# Nanobody variants against an Aureimonas C-type lysozyme inhibitor domain-containing protein

Target sequence: MKRVRKALAVLLASVGGAQADPLTLDLPGTPERMRFTYECSDGVARVVEYVNLPDNDLALVEAGSSRRLFVGVIAASGAKYAAGAQVWWSKGSEASLLDVTKGDAPIAECQQSRKGSRG

Starting nanobody, numbered sequentially along the chain: QVQLVETGGGLVQPGGSLRLSCTASRFYFHGRAMNWVRQAPGKGLEWLSGIGGRTDITYYADSVKGRFTISRDNAKNTLYLQMNSLQPDDTAVYFCAKEFAGGYADFGGTLDFAFWGQGTQVTVSS

Folding the sequences together gives this model.
């Protein structure tokens, strides 16, 4: 991590921090991507990137410094994506975050914002 | 970007049949849920039917169940709506629509679809 006034040199103690070492998955196809920002009832804004492939449906849900991969599963309506006990459930411009260990009520109810990001 | 084009509308007598087509391009058609929606003159949008991606599970609004059949041909990137026993109340503009996310139909949910075709007119009149 580099800090400081501008242009300081001493830095970057740990290699790999500023240059993320992301997981690469060799999944077939050219991804179709779309990203939305959601305003949610729990006060946490979420940026979700949906990634569609021929045989895989993914949602990358970003909240604060957290980014978690959700994998598409069957649903009777909308689109459900699961990550452990959590489910991201998208329906049109609305979505819900559920935790199957915490009863039936969503832990957050979310609405796409007009223009993505906080702009 | 995503393109959806409806065809097959027209004038038909009560009790008649039509088959609508929706030709899709520029997305992975077989993996996406597809929907039929209509708008009668002076009315709001009405969701009619959906077909899931990957599983092809079908869903129908009560108003059309038993009379309409949704299907798809993934080799032709085409969605179909076979409409039988048409009545004057079925007069509307018919649209195909999809969300970006998800591979399942939006059964009875919102009509807030991300992509719509231009629609095709169906008129049922004696």
């Amino acid at each position: 991590m580099k800090r400081v006034r501008k242009a300081l040199a001493v830095l970057l103690a740990s290699v790999g921090g500023a240059q993320a070492d992301p997981l690469t998955l060799d999944l077939p196809g050219t991804p179709e991507r779309m990203r939305f920002t959601y305003e949610c009832s729990d006060g946490v804004a979420r940026v979700v990137e949906y990634v569609n492939l021929p045989d895989n449906d993914l949602a990358l849900v970003e909240a604060g410094s957290s980014r978690r991969l959700f994998v598409g599963v069957i649903a009777a309506s909308g689109a459900k994506y699961a990550a452990g006990a959590q489910v991201w459930w998208s329906k049109g411009s609305e979505a819900s975050l559920l935790d199957v260990t915490k009863g039936d009520a969503p832990i957050a109810e979310c609405q796409q914002s007009r223009k993505g990001s906080r702009g | 970007q995503v393109q959806l084009v409806e065809t097959g509308g027209g004038l038909v007598q009560p009790g008649g049949s039509l088959r609508l087509s929706c030709t899709a391009s520029r997305f992975y058609f077989h993996g996406r849920a597809m929907n039929w929606v209509r708008q009668a003159p002076g009315k709001g949008l009405e969701w009619l039917s959906g077909i899931g991606g990957r599983t092809d599970i079908t869903y129908y609004a009560d108003s059309v169940k038993g009379r309409f059949t949704i299907s798809r041909d993934n080799a032709k990137n085409t969605l179909y709506l076979q409409m039988n026993s048409l009545q004057p109340d079925d007069t509307a503009v018919y649209f195909c629509a999809k969300e970006f996310a998800g591979g399942y139909a939006d059964f009875g949910g919102t009509l807030d679809f991300a992509f719509w075709g231009q629609g095709t007119q169906v008129t049922v009149s004696s």

All structures and binding effects described here were predicted computationally rather than measured.

## A101D

The CDR3 mutation A101D was predicted to destabilize the complex, so the starting nanobody remained the reference, the best design so far. Ala101 had rested against target Tyr50, whereas the variant could not be placed reliably. Partly burying a carboxylate there may have been costly.

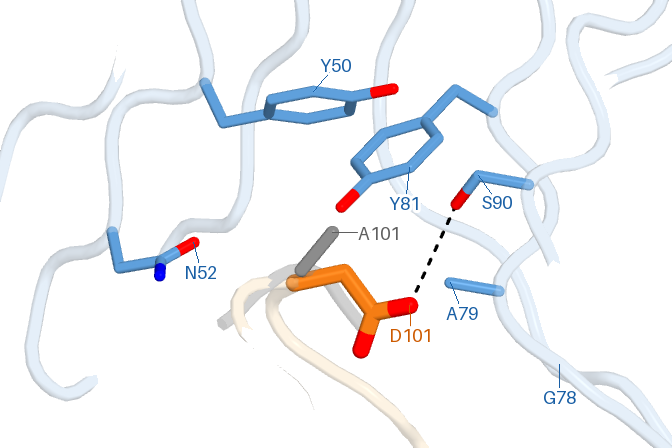
A101D near target Tyr50, Tyr81 and Ser90, with the old side chain gray, the new one orange and target residues blue. These views use one predicted model apiece and draw its polar contacts as dashes; the description keeps to bonds found in a majority of the models.

## H30R and A114H

With H30R and A114H, computed binding went up, and this variant became the reference. In CDR1, His30 had only grazed target Pro54; Arg30 hydrogen-bonded to that residue's backbone and formed a salt bridge with neighboring Asp55. In CDR3, His114 met target Phe36 where alanine had made no lasting contact, and binder Phe115 settled against target Met34. Charge pairing, ring packing or both could explain the gain.

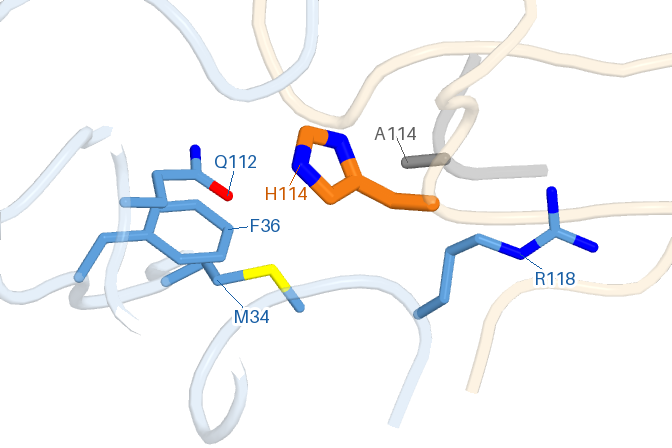
A114H beside target Met34, Phe36 and Gln112.

## Y28N, R32H and F115W

Computed binding went down when Y28N, R32H and F115W were combined. Binder Tyr28 had spread across target Thr30, Glu32, Asn52, Leu53 and Pro54, but the smaller asparagine reached only the last two. Binder His32 hydrogen-bonded to target Glu32 and Asn52 but lacked arginine's salt bridge to Asp57. Trp115 still lay against target Met34, making the CDR1 losses the likelier cause.

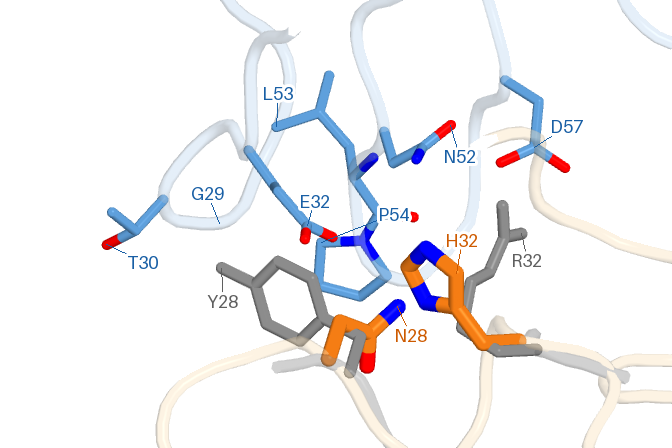
Y28N and R32H among target Thr30, Glu32, Asn52, Pro54 and Asp57.

## F107Y and L111V

F107Y and L111V left computed binding essentially unchanged and were not kept. Binder Phe107 had leaned on target Ala76 and Ser77, while tyrosine only brushed Ser77. Neither side chain at 111 engaged the target steadily. Binder Arg30 lost its hydrogen bond to target Pro54, with no evident net cost.

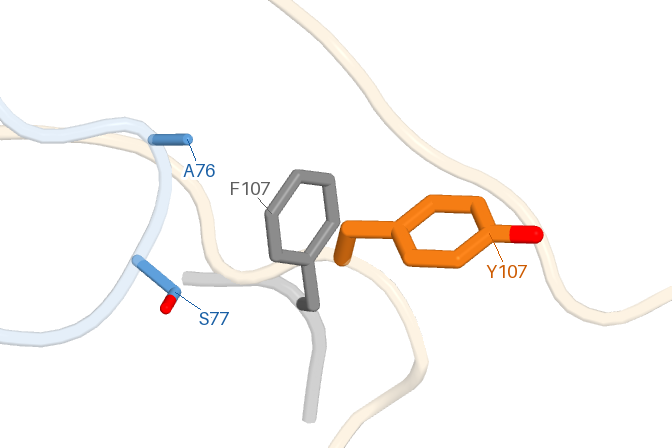
F107Y next to target Ala76 and Ser77.

## F27H

On its own, F27H in CDR1 was predicted to destabilize the complex. Histidine sat more closely against target Glu32 than phenylalanine had, and binder Ala101 picked up target Tyr81, so the contacts do not explain the decline.

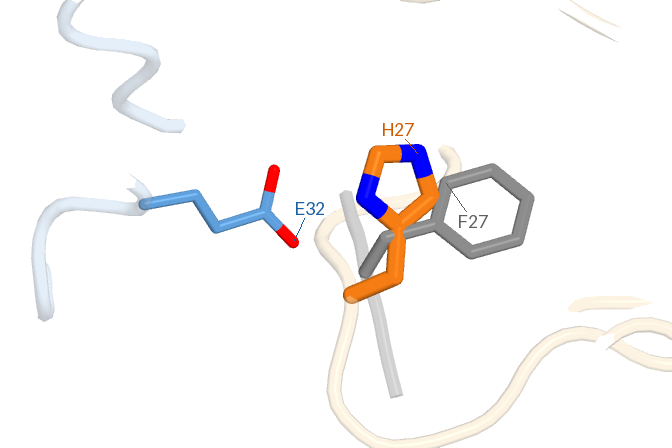
F27H beside target Glu32.

## G102R

Computed binding fell with G102R in CDR3. Gly102 had skimmed target Gly78, Ala79 and Tyr81, while arginine pressed against Gly78 without finding a charged partner. This spot may need glycine's small size or backbone freedom.

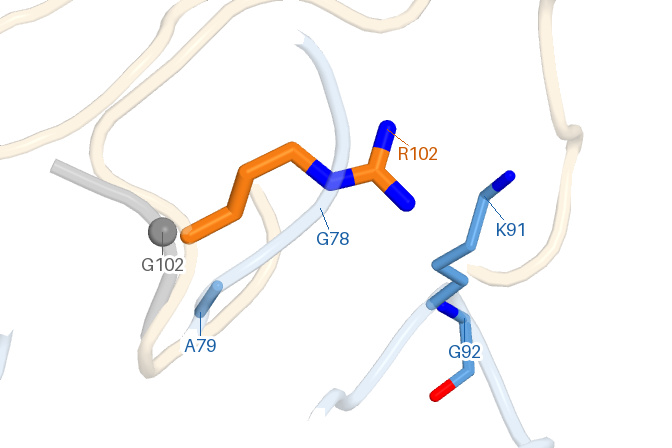
G102R near target Gly78, Ala79, Lys91 and Gly92.

## R32H and A101K

Together, R32H and A101K were predicted to destabilize the complex. Binder His32 held on to target Asn52 but again lacked the Asp57 salt bridge. Lys101 retained target Tyr50, reached Ser90 and hydrogen-bonded to the Gly92 backbone, while binder Phe115 left target Met34. The added contacts apparently did not offset the losses.

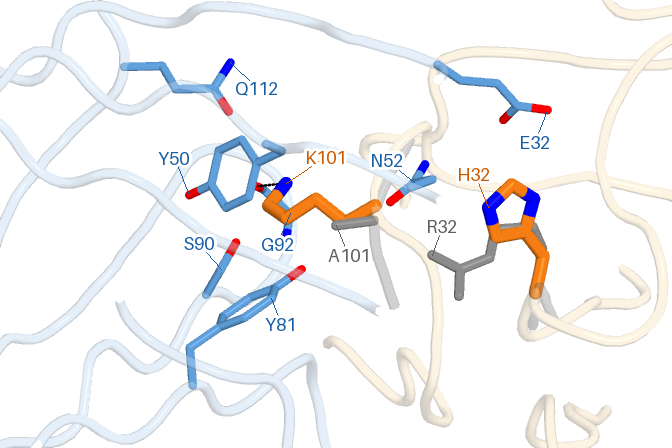
A101K and R32H with target Tyr50, Asn52, Ser90 and Gly92.

## T55S and G102R

Pairing T55S with G102R sent computed binding sharply down. Thr55 in CDR2 had only brushed target Ile74, Gly102 had been as lightly engaged, and the variant gave no trustworthy binding geometry. The drop exceeded that for G102R alone, suggesting that losing threonine's methyl group added a cost in this combination.

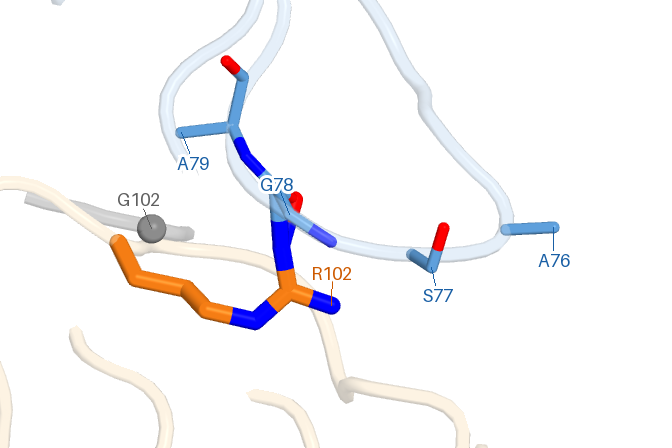
G102R alongside target Ala76, Ser77, Gly78 and Ala79.

## R54P

R54P in CDR2 was predicted to destabilize the complex severely. Arg54 had hydrogen-bonded to the backbone of target Leu53 and Pro54, lain against Asp55 and paired with Asp57. The variant's placement was uncertain, but proline offers neither the charge nor the hydrogen-bond donors that suit this acidic patch.

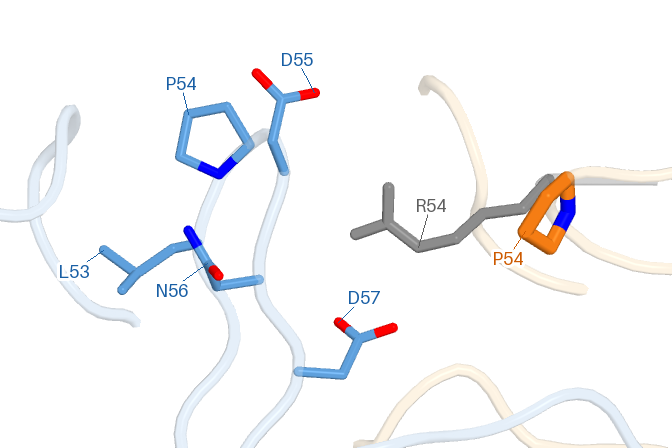
R54P laid onto the reference pose, near target Leu53, Pro54, Asp55 and Asp57.

## Y28T, F100P and Y104W

The variant carrying Y28T, F100P and Y104W went down in computed binding. Thr28 retained only target Pro54. Binder Phe100 had covered target Glu32, Arg33, Met34, Tyr50 and Asn52; proline kept the backbone hydrogen bond to Asn52 but otherwise met only Met34 and Phe36. Trp104 added a hydrogen bond to the target Val73 backbone, and binder Lys98 paired with target Glu32, yet losing two broad aromatic contacts probably mattered more.

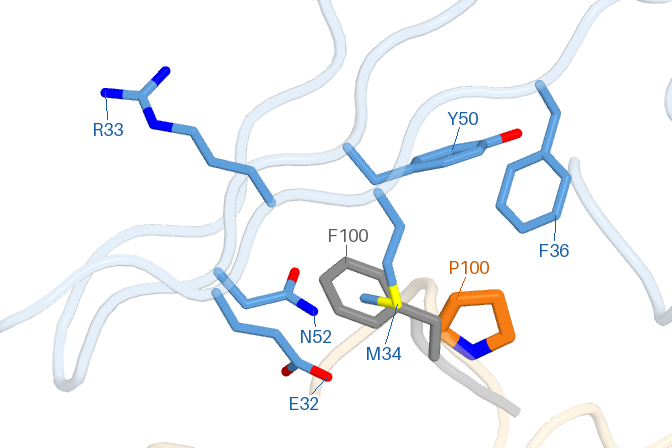
F100P with target Glu32, Met34, Phe36, Tyr50 and Asn52.

## F27K

F27K lowered computed binding. Phe27 had grazed target Glu32, and lysine merely grazed Thr30 and Pro31. However, binder Tyr28 lost its backbone hydrogen bond to target Glu32, and binder Arg30 let go of target Pro54 and Asp55. Taken with F27H, this suggests that phenylalanine helps shape CDR1.

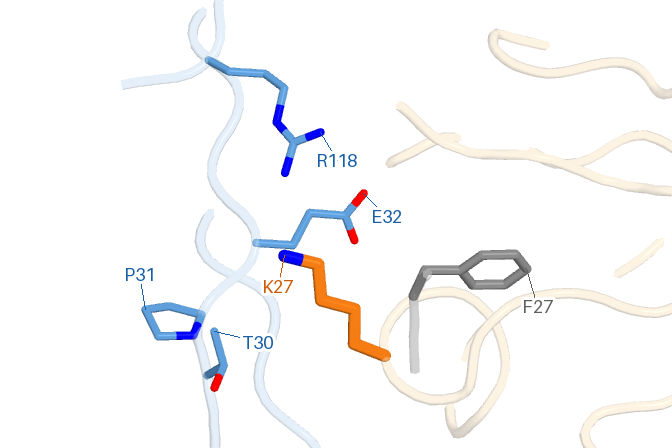
F27K near target Thr30, Pro31 and Glu32.

## A105K and F115I

A large destabilization was predicted for A105K with F115I. Binder Ala105 had shared a backbone hydrogen bond with target Gly78, and Phe115 had contacted target Met34. No dependable arrangement emerged for the variant, so crowding by lysine and loss of the aromatic ring both remain possible causes.

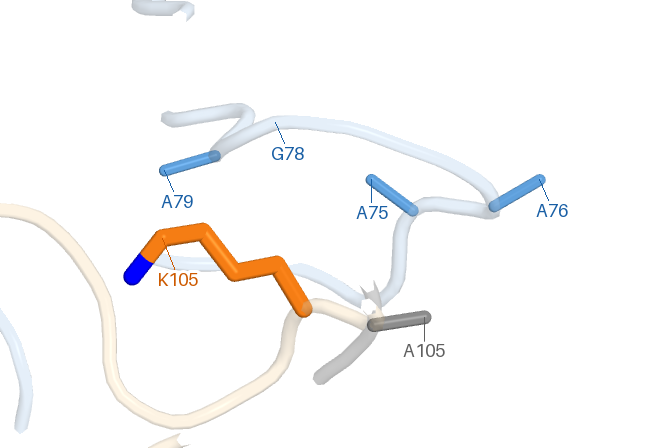
A105K beside target Ala75, Ala76, Gly78 and Ala79.

## R54N and F115M

Computed binding dropped steeply with R54N and F115M, and the complex could not be modelled with confidence. Short, neutral asparagine cannot reproduce binder Arg54's salt bridge to target Asp57, which fits the R54P result. Replacing the ring that faced target Met34 may also have contributed.

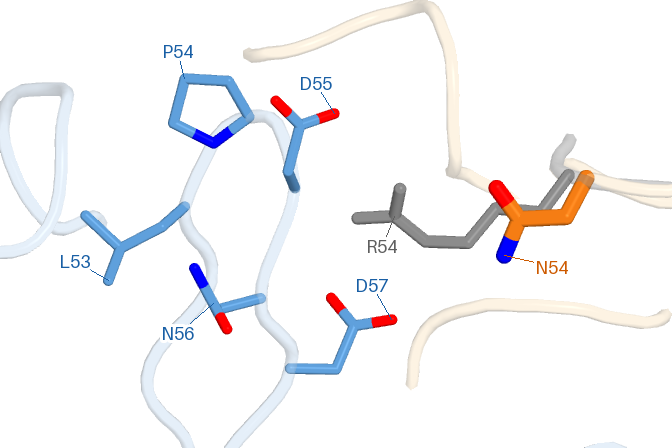
R54N laid onto the reference pose, near target Pro54, Asp55 and Asp57.

## Y28N, F100M and F115Y

Y28N, F100M and F115Y were jointly predicted to destabilize the complex. All three altered aromatic residues that had lain on the target strand from Glu32 to Met34. Poorer packing is plausible, but the new contacts were too uncertain to interpret.

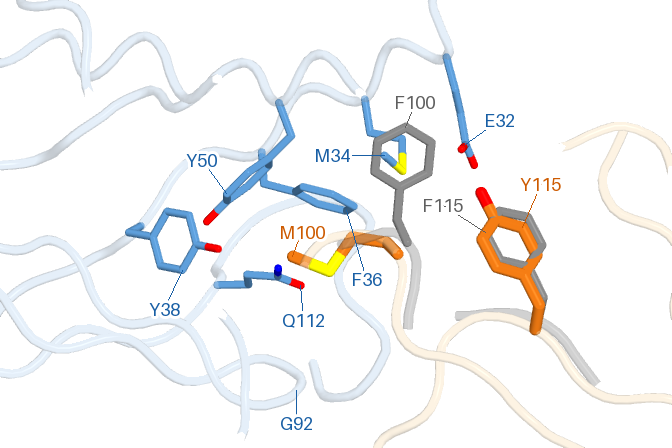
F100M and F115Y among target Glu32, Met34, Phe36 and Tyr50.

## G103A

G103A in CDR3 was predicted to stabilize the complex, and it joined H30R and A114H in the reference. Gly103 had lacked a persistent contact, whereas Ala103 and its neighbor Tyr104 both formed backbone hydrogen bonds with target Gly78. The methyl group may have restricted the loop to a shape suited to this pairing.

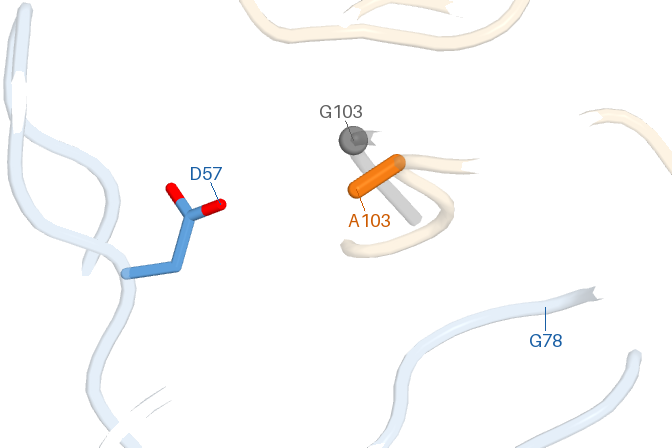
G103A with target Asp57 and Gly78.

## Y28T, R30S and A101L

With Y28T, R30S and A101L, computed binding fell far below the new reference, and no convincing pose emerged. The mutations removed binder Tyr28's broadly packed ring and the Arg30 charge that had paired with target Asp55, while adding bulk where alanine had met target Tyr50. Their separate costs are unknown.

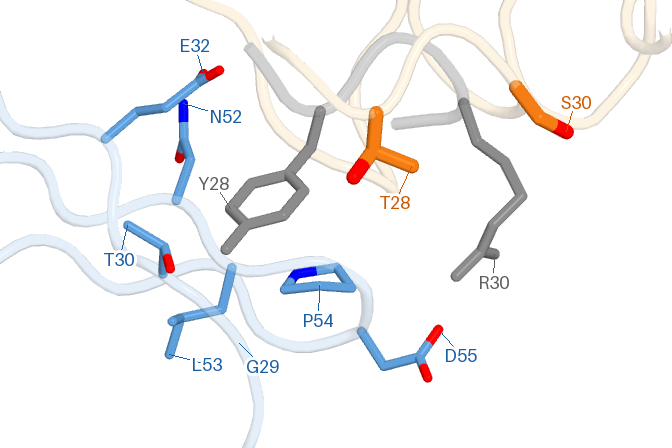
Y28T and R30S near target Thr30, Glu32, Pro54 and Asp55.

## F100W and D106K

F100W with D106K was predicted to destabilize the complex greatly. Trp100 kept its backbone hydrogen bond to target Asn52 but no longer nestled against that residue or Tyr50, perhaps being too large. Lys106 exchanged aspartate's contact with target Ser77 for a backbone hydrogen bond to Ala76, while binder Tyr104 lost target Ser77 and Gly78. Either mutation could have unsettled CDR3.

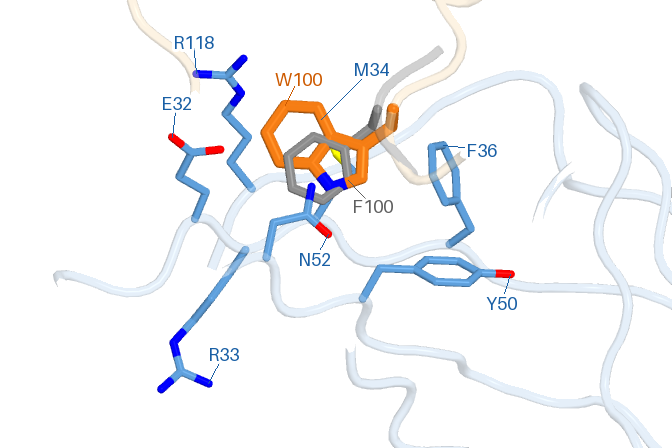
F100W amid target Glu32, Arg33, Met34, Tyr50 and Asn52.

## A101N, Y104T and F107P

Computed binding went up with A101N, Y104T and F107P, and all three were kept. Asn101 preserved alanine's contact with target Tyr50 and added hydrogen bonds to Tyr81 and Ser90, which may favor a neutral amide over the aspartate tried earlier. Thr104 gave up tyrosine's contact with target Ile74 but hydrogen-bonded to the Ala75 backbone and stayed paired with Gly78. Pro107 just brushed target Ser77, where phenylalanine had by then made no stable contact.

Elsewhere, binder Arg54 gained a salt bridge to target Asp55, and binder Thr55 and Tyr59 engaged target Ile74 and Ala76, respectively. Hydrogen bonds from Arg54 to target Leu53 and from Ala103 to target Gly78 were lost. No single mutation can take the credit.

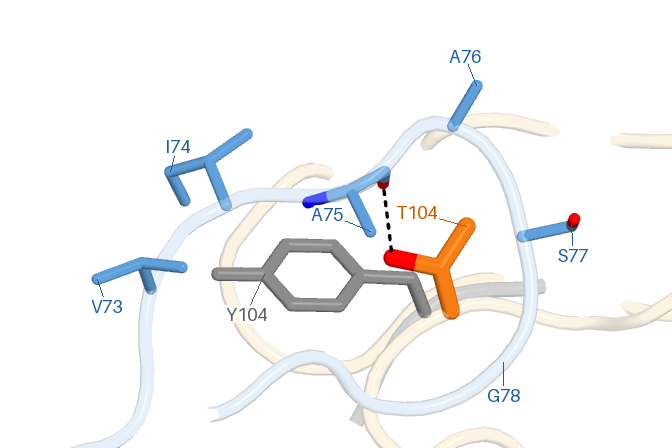
Y104T along the target stretch from Val73 to Gly78.

## H30R, A101N, G103A, Y104T, F107P and A114H together

This combination ranked best overall, with a confidently modelled interface and computed binding far above that of the starting nanobody.

Its sequence: QVQLVETGGGLVQPGGSLRLSCTASRFYFRGRAMNWVRQAPGKGLEWLSGIGGRTDITYYADSVKGRFTISRDNAKNTLYLQMNSLQPDDTAVYFCAKEFNGATADPGGTLDFHFWGQGTQVTVSS

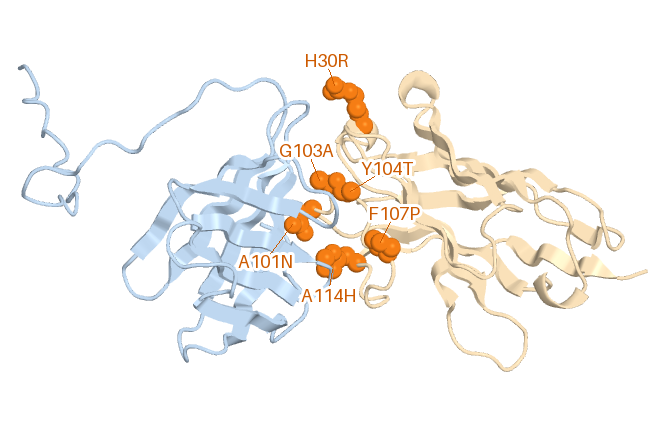
The whole final complex, with the target pale blue, the binder pale orange and side chains that differ from the start as orange spheres.

## What this target wants from a binder

The predictions favor arginines at binder positions 30, 32 and 54, facing target Asp55 and Asp57. They also favor aromatic Tyr28 and Phe100 on the surface around target Glu32 and Asn52, with binder His114 against target Phe36. Binder Phe27 and Phe115 seem worth retaining despite their light contacts.

Along the target loop from Ile74 to Gly78, the models prefer a compact CDR3 stretch of Gly102, Ala103, Thr104 and Ala105 that allows backbone pairing. At binder position 101, they favor a modest, neutral polar side chain able to reach target Tyr81 and Ser90.

The predictions argue against removing the arginines, shrinking Tyr28, resizing Phe100 or placing charge at binder positions 101, 102 or 105. Single mutations support this advice at positions 27, 54, 102 and 103, and for aspartate at 101; the rest is inferred from combinations.